Swapping side chains in a nanobody against a sigma-70 region 2 protein

The target, an RNA polymerase sigma-70 region 2 domain-containing protein from a Flavobacteriales bacterium: MSDQELLEGLRAHDRKVVERVYELVRPGLIKYVRDNSGTRDEALDIIQEAMLVAYLHITGPDFALTSALGTYVQGIGRNLWLKHLERYKKRYTPESHLRRSDNEA

The starting nanobody: EVQLVESGGGLVQPGGSLRLSCAASGYLFQFLYVGWYRQAPGKGREFVAAIKASGGTNYADSVKGRFTISRDNSKNTVYLQMNSLRAEDTAVYYCAAKLTTESPWKYWGQGTQVTVSS

Predicted complex (target, then binder):
Amino acid sequence: MSDQELLEGLRAHDRKVVERVYELVRPGLIKYVRDNSGTRDEALDIIQEAMLVAYLHITGPDFALTSALGTYVQGIGRNLWLKHLERYKKRYTPESHLRRSDNEA
Amino acid sequence: EVQLVESGGGLVQPGGSLRLSCAASGYLFQFLYVGWYRQAPGKGREFVAAIKASGGTNYADSVKGRFTISRDNSKNTVYLQMNSLRAEDTAVYYCAAKLTTESPWKYWGQGTQVTVSS
Repeated sequence: MSDQELLEGLRAHDRKVVERVYELVRPGLIKYVRDNSGTRDEALDIIQEAMLVAYLHITGPDFALTSALGTYVQGIGRNLWLKHLERYKKRYTPESHLRRSDNEA
Repeated sequence: EVQLVESGGGLVQPGGSLRLSCAASGYLFQFLYVGWYRQAPGKGREFVAAIKASGGTNYADSVKGRFTISRDNSKNTVYLQMNSLRAEDTAVYYCAAKLTTESPWKYWGQGTQVTVSS
């Protein structure tokens, strides 16, 4: 499936195309997060966040793809992970990293 | 934008079961983290359960083993199966959603009443 076909599917809100793009970027982002102080579970969360950001950009007005789609989404995911690491450093100075939880009291 | 509508509340006897549904509008559902909160009269809103976009689940200690959260992305719906209900489970149950693990719960439903009484 070409990048143009993937873009058209995303703009049509096609769930199967969203899943296809997810699988395209998953291996590279799992490796990146694991190579950079993260766990597999953290990588899965980052991939979902990257897909959301890409999806909102692509379905928004005036978006034009200037790179391969996988490269674009992977770039978003890497930046999100780096921002995550910086927030942990500022928030938990005595520790080098922190596991995430959805549990709220 | 995301709108959440809860259903499935009602009156049930202690030990009974109910299944709550949270239907989401729009095309962002597969990216949503979805949770259930409850609020009894005169009390603050209490976390019950959540399910991540990636599929991971989390439960309050008070409901572990009795409640099960699940999602069906093809129906844009999250379910809360509530078994072995007790009087202290009586509350308005709210569906909530957010887009990232670190964001606050941004989207809220109107709530559905669950009453556990003899």

The site is mostly helical. The binder's CDR1 loop lies against target His13, Val18, Met51, Leu52 and Tyr55, CDR2 meets target Asp45 and Gln48, and CDR3 reaches target Glu49, Leu52, His84 and Arg87. Numbering runs sequentially along each chain, without an antibody scheme.

Every structure and binding outcome here is computed, and none is measured. Each mutant is built on the best design so far and compared with it, and its swaps carry forward only where stated.

Is Asn58Glu worth making, at a CDR2 position with no steady hold on the target?

Prediction: Not for binding, as no change is expected. Glu58 finds no lasting partner either, which probably explains why the added charge matters so little.

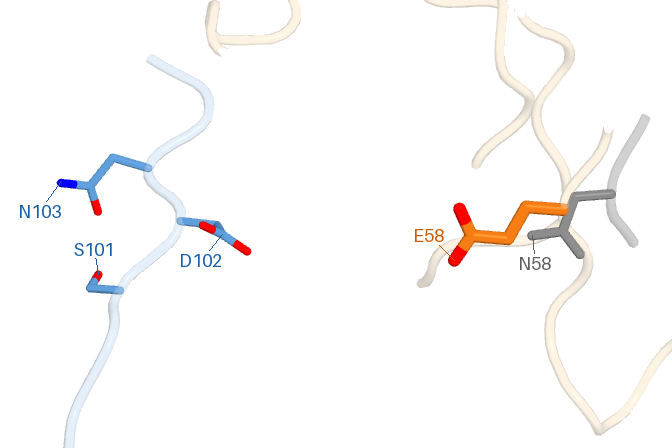
Asn58Glu near target Ser101, Asp102 and Asn103, with the old side chain gray, the new one orange and target residues blue. Throughout, dashed lines are the polar contacts of just the one model drawn; the text counts only contacts that most of the models share.

In CDR3, Glu102 hydrogen-bonds to target His84 and forms a salt bridge with target Arg87. Does the Glu102Tyr mutant hold on as well?

Prediction: No, it is expected to hold on far less well. The model cannot place it reliably on the target. Tyrosine removes the charge and adds a bulky ring, and the ring may be the harder change to accommodate.

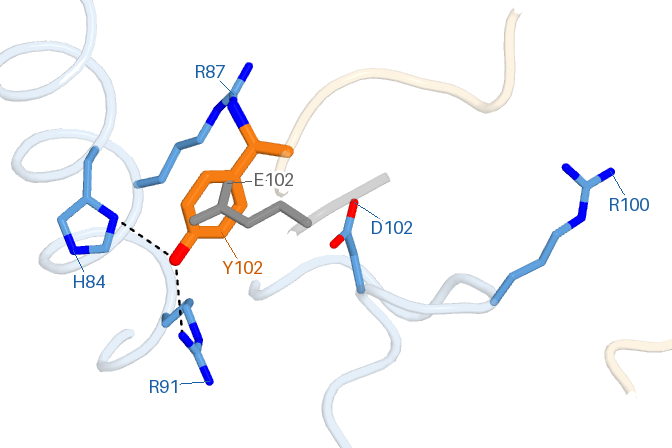
Glu102Tyr with target His84, Arg87, Arg91, Arg100 and Asp102.

Tyr27 in CDR1 rests against target His13 and Tyr55, while Thr101 in CDR3 only grazes target Asp45 and Glu49. Should Tyr27Thr/Thr101Asp increase affinity?

Prediction: No, a large decrease is expected. No dependable binding arrangement emerges. Threonine lacks the ring's broad surface, and aspartate brings negative charge toward two acidic residues, so either swap could be responsible.

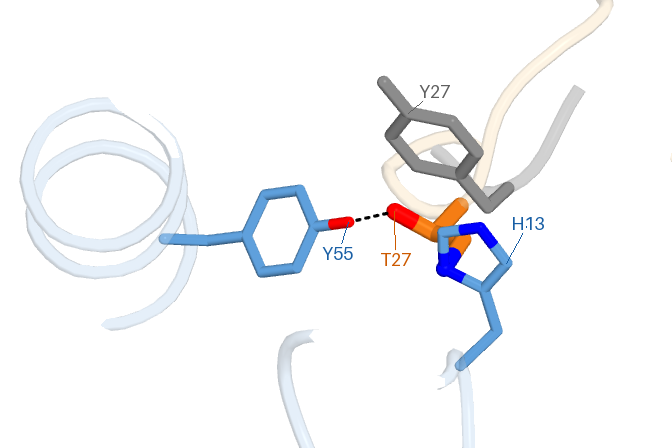
Tyr27Thr with target His13 and Tyr55.

What happens with Thr100Val/Glu102Ser in CDR3, where Thr100 leans on target Glu49 and Glu102 pairs with target His84 and Arg87?

Prediction: Modelled binding improves, and this becomes the best design so far. Val100 packs against target Gln48, Glu49 and Leu52, and binder Thr101 now reaches that leucine too. Ser102 has no steady contact, so the salt bridge is dispensable in this pairing. Trading threonine's hydroxyl for a methyl plausibly suits the leucine, though neither swap is tested alone.

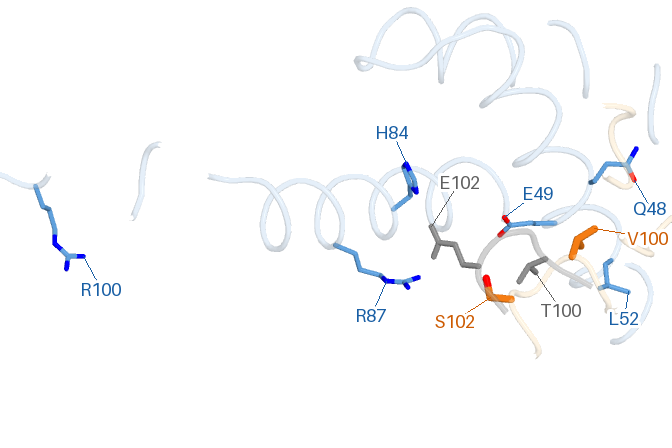
Thr100Val/Glu102Ser with target Gln48, Glu49, Leu52, His84, Arg87 and Arg100.

Val34 in CDR1 makes no lasting contact with the target. May I ask whether Val34Phe is bad news for binding?

Prediction: Yes, a steep loss is predicted. Phe34 also stays off the target. Binder Phe31 gains contact with target Val18, but binder Val100 and Thr101 both lose target Leu52. This position usually points into a nanobody's core, so a large ring may displace the surrounding loops.

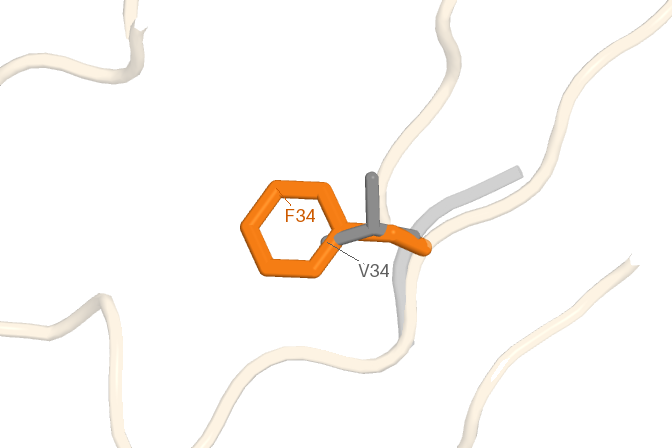
Val34Phe, with no target residue close enough to be drawn.

Tyr27 touches target His13 and Tyr55, and Val100 touches target Gln48, Glu49 and Leu52. Is Tyr27Phe/Val100Phe worth trying?

Prediction: Probably not, since binding is predicted to fall sharply. Phe27 keeps its partners and adds target Arg15 and Val18, while Phe100 lies on target Leu52 and Val53. However, the binder shifts, and its Gln30, Phe31 and Thr101 lose target Val18, Tyr55 and Leu52, respectively. The extra bulk at 100 may pry the interface apart, although the missing hydroxyl at 27 could also matter.

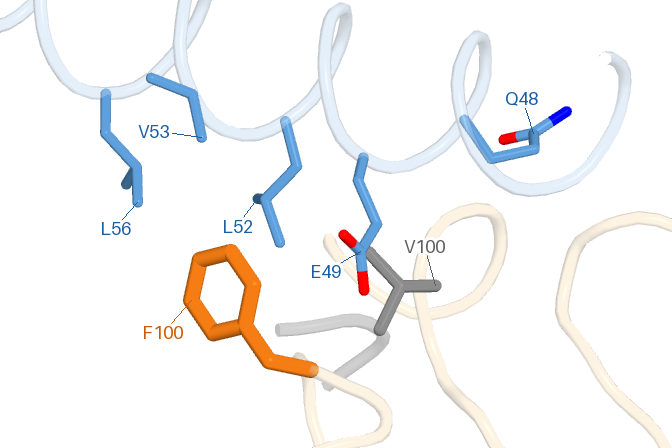
Val100Phe with target Gln48, Glu49, Leu52, Val53 and Leu56.

Gln30 in CDR1 sits against target Val18, and Ser103 in CDR3 has no steady partner. Does Gln30Met/Ser103Arg hold on as well as before?

Prediction: Yes, about as well in the model. Met30 keeps the contact with target Val18, and Arg103 engages nothing consistently. Both swaps could be neutral, or their effects could cancel.

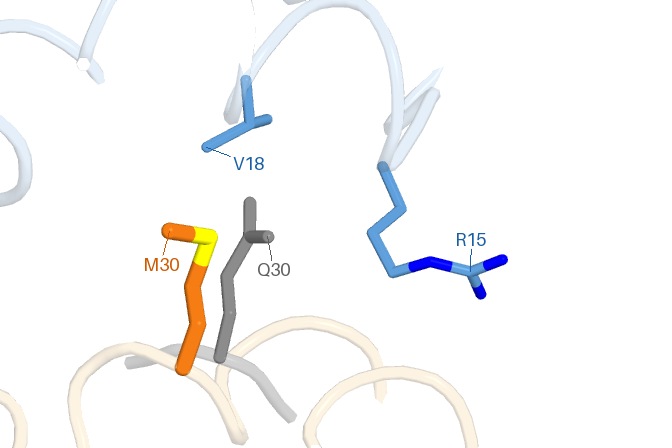
Gln30Met with target Arg15 and Val18.

Is Gln30Met/Pro104Gly expected to raise affinity, given that Gln30 touches target Val18 and Pro104 in CDR3 has no regular contact?

Prediction: Yes, an increase is expected, making this the best design so far. Met30 lies against target Val18, and Gly104 just brushes target Glu104. Methionine's nonpolar chain may suit valine better than an amide does, and removing proline may let CDR3 relax. This mutant alone cannot separate the two.

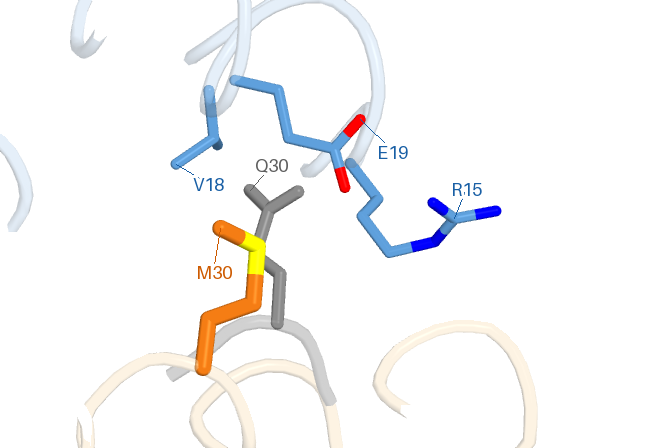
Gln30Met with target Arg15, Val18 and Glu19.

What happens if Gly104Asp replaces the glycine that skims target Glu104?

Prediction: Very little, with modelled binding roughly unchanged. Asp104 makes no stable contact, suggesting that this spot lies outside the working interface.

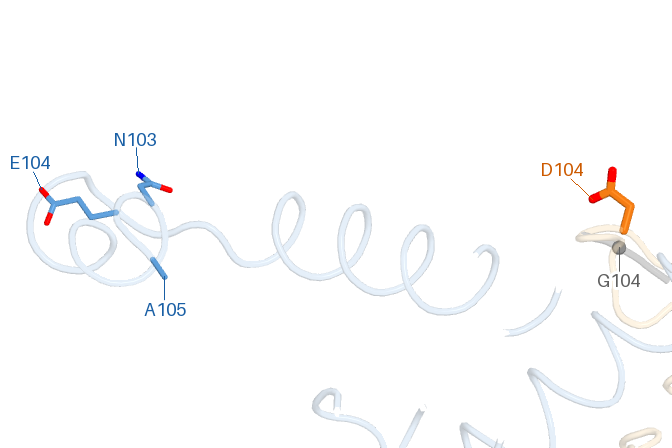
Gly104Asp with target Asn103, Glu104 and Ala105.

Leu28 in CDR1 packs against target Tyr55, while Gly56 in CDR2 has no steady partner. Would Leu28Ile/Gly56Phe be bad news?

Prediction: Yes, much weaker binding is expected. Neither new side chain holds the target, and the binder moves. Its framework Asn73 gains a backbone hydrogen bond to target Arg15, but its Ser54 loses target Leu44 and Asp45, and its Thr101 loses target Leu52. Isoleucine's earlier branch may fit the tyrosine poorly, or replacing glycine may distort CDR2.

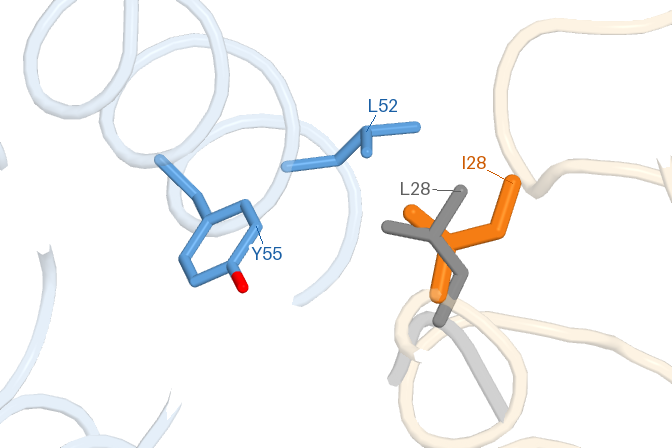
Leu28Ile with target Leu52 and Tyr55.

Met30 rests on target Val18. Is it worth going back with Met30Gln?

Prediction: Probably not, because binding is predicted to fall. Gln30 still touches target Val18, but the binder shifts and its Asn73 makes a backbone hydrogen bond to target Arg15. This single swap shows that methionine contributes here, probably as the more hydrophobic partner for valine.

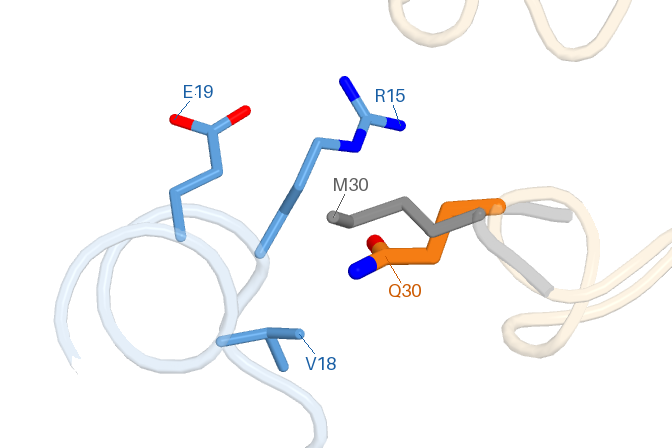
Met30Gln with target Arg15, Val18 and Glu19.

In CDR2, Ala50 has no lasting target contact and Lys52 forms a salt bridge with target Asp45. Does Ala50Phe/Lys52Asn hold on as well?

Prediction: No, its predicted hold is far weaker. Neither new residue engages the target, and the binder changes position. Its Tyr33 gains a hydrogen bond to target Asp45 while its Ser54 loses one. Short, neutral asparagine cannot replace the charge pair, and the ring at 50 may add crowding.

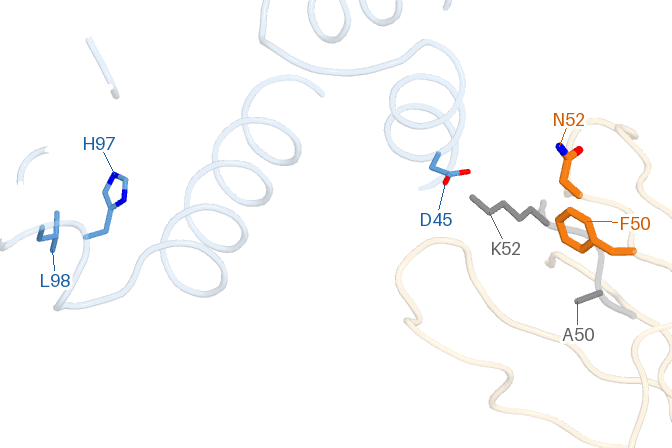
Ala50Phe/Lys52Asn with target Asp45, His97 and Leu98.

Tyr27 spans target His13 and Tyr55, and Ala53 in CDR2 sits against target Gln48. Should Tyr27Arg/Ala53Asn increase affinity?

Prediction: No, a large drop is expected. Arg27 keeps only target His13. Binder Asn53 hydrogen-bonds to target Gln48, and binder Asn76 to target Arg15, but the complex rearranges and binder Ser54 loses target Leu44 and Asp45. The new hydrogen bonds apparently do not repay what is lost.

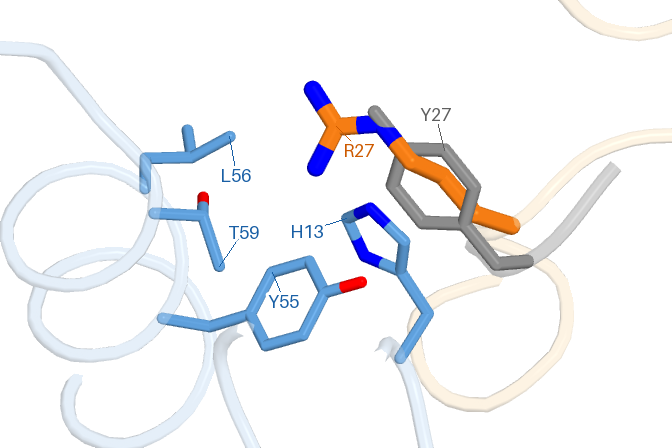
Tyr27Arg with target His13, Tyr55, Leu56 and Thr59.

Phe31 in CDR1 nestles among target Val18, Met51, Leu52 and Tyr55, and Val100 meets target Gln48, Glu49 and Leu52. What does Phe31Leu/Val100Thr do?

Prediction: Modelled binding gets much weaker, and the mutant has no trustworthy placement. Leucine may underfill the ring's hydrophobic patch. Threonine at 100 also undoes part of an earlier successful pair, so the blame may be shared.

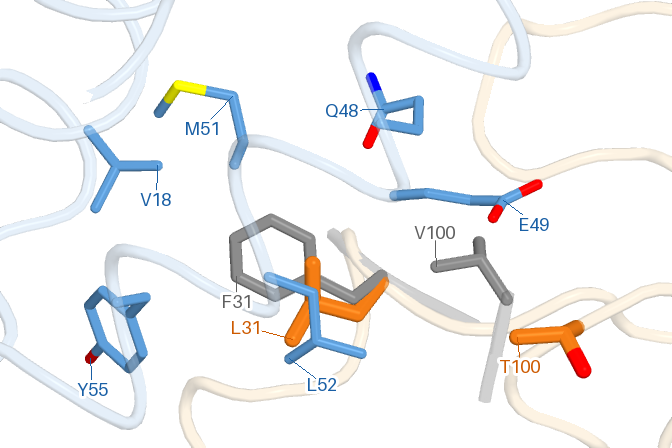
Phe31Leu/Val100Thr laid onto the earlier design's pose, with target Val18, Gln48, Glu49, Met51, Leu52 and Tyr55.

Tyr27 and Phe31 both touch target Tyr55, with the first also on target His13 and the second on target Val18, Met51 and Leu52. Is Tyr27Asn/Phe31Met bad news?

Prediction: Yes, a severe loss is predicted, with no convincing fit to the target. Both rings go at once, and a small amide and a flexible chain probably cannot reproduce their flat packing surfaces.

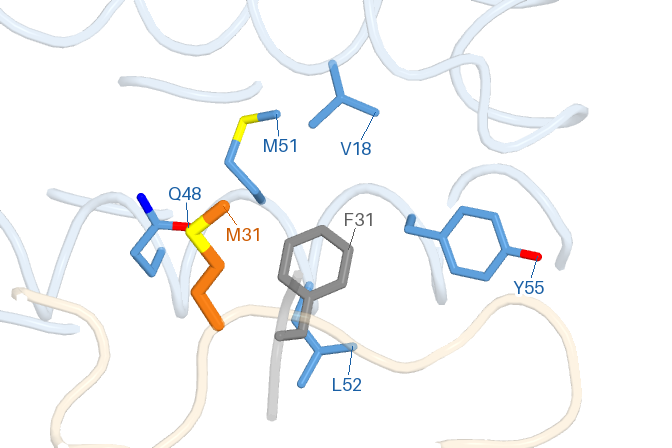
Phe31Met with target Val18, Gln48, Met51, Leu52 and Tyr55.

Is Gly104Ala worthwhile, where glycine makes only glancing contact with target Glu104?

Prediction: Not for binding, which is expected to stay about level. Ala104 has no steady partner. With aspartate also tolerated, glycine's special flexibility seems unnecessary here.

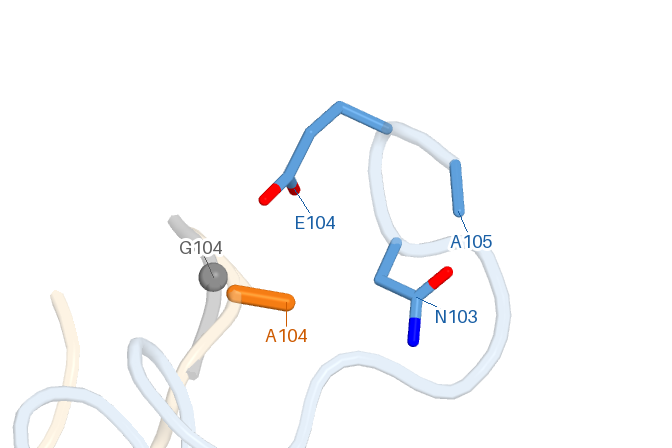
Gly104Ala with target Asn103, Glu104 and Ala105.

Tyr33 in CDR1 starts out hydrogen-bonded to target Asp45 but by now only grazes it. Does Tyr33Asn hold on as well as before?

Prediction: Yes, and even better in the model, so it becomes the best design so far. The binder shifts, and Asn33 has no steady target contact. The contacts do not explain the gain, though removing an underused ring may give its neighbours room to settle.

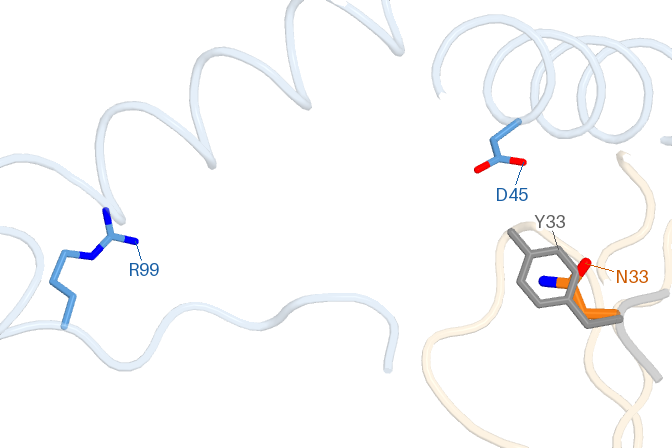
Tyr33Asn with target Asp45 and Arg99.

Tyr27 still covers target His13 and Tyr55, and Met30 now lies along target Arg15, Val18 and Glu19. Is Tyr27Leu/Met30Ser expected to increase affinity?

Prediction: No, a large decrease is expected. Leu27 touches target His13 and makes a backbone hydrogen bond to it, but misses target Tyr55. Ser30 merely brushes target Gln48, and as the binder moves, its Phe31 loses target Val18. Two smaller side chains probably leave this patch poorly covered.

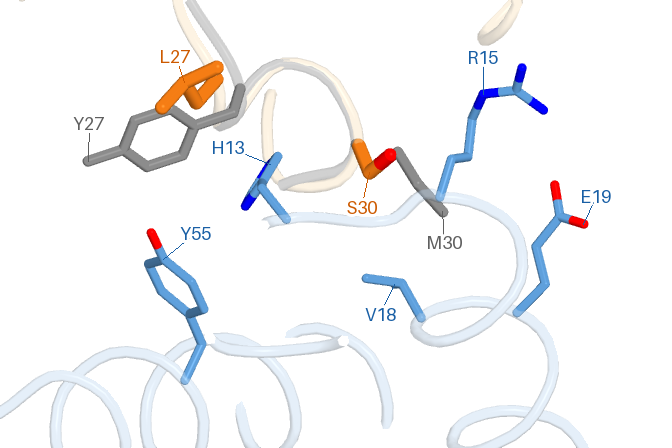
Tyr27Leu/Met30Ser with target His13, Arg15, Val18, Glu19 and Tyr55.

Lys52 lies against target Asp45 and forms a salt bridge with it. What happens with Lys52Thr?

Prediction: Modelled binding gets weaker. The binder shifts, bringing its Thr52 against target Leu98 and its Lys98 against target Asn103. Those contacts seem a poor exchange for a long, positive side chain paired with aspartate.

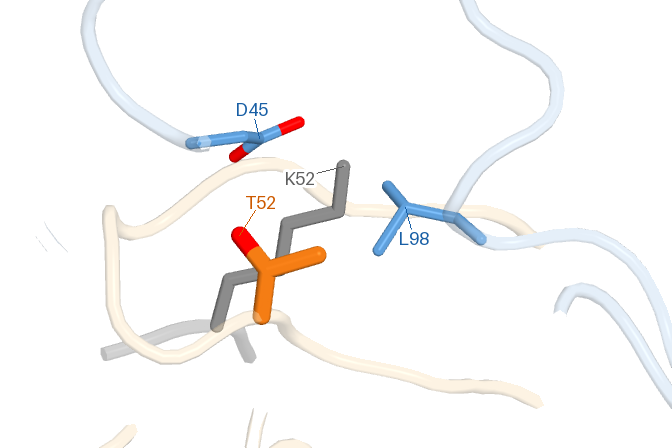
Lys52Thr with target Asp45 and Leu98.

The best design overall carries Gln30Met/Tyr33Asn/Thr100Val/Glu102Ser/Pro104Gly. It is predicted to bind far better than the starting nanobody, and its interface is modelled with confidence.

Its sequence: EVQLVESGGGLVQPGGSLRLSCAASGYLFMFLNVGWYRQAPGKGREFVAAIKASGGTNYADSVKGRFTISRDNSKNTVYLQMNSLRAEDTAVYYCAAKLVTSSGWKYWGQGTQVTVSS

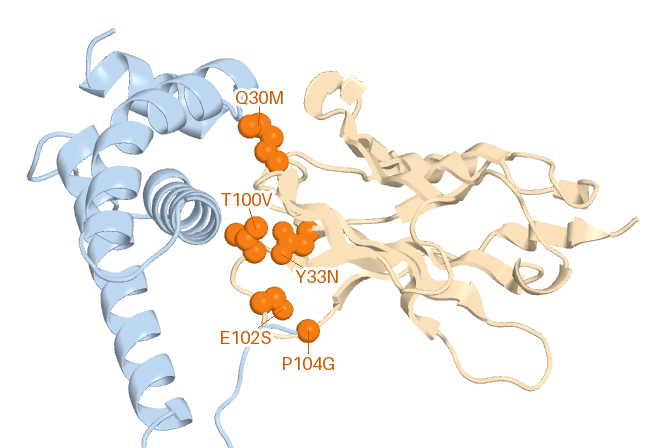
The whole final complex, with the target pale blue, the binder pale orange and side chains that differ from the start as orange spheres.

What does this target want from a binder? The predictions favor broad nonpolar coverage from CDR1: Phe31 among target Val18, Met51, Leu52 and Tyr55, Tyr27 across target His13 and Tyr55, Leu28 on that same tyrosine, and Met30 over target Val18. Every mutant changing binder position 27, 28 or 31 fares much worse, although each carries a second swap.

In CDR2, they favor positively charged Lys52 and hydrogen-bonding Ser54 at target Asp45, with small Ala53 against target Gln48. In CDR3, they favor Leu99, compact Val100 and Thr101 gathered around target Leu52. Asparagine is preferred to tyrosine at binder position 33, while 58 and 104 tolerate the swaps tried singly.

The predictions argue against rings at binder positions 34 and 102 and against removing the lysine at 52. Paired swaps also cast doubt on rings at 50, 56 and 100. New contacts generally fail to pay when they come with the loss of established packing or the hold on target Asp45.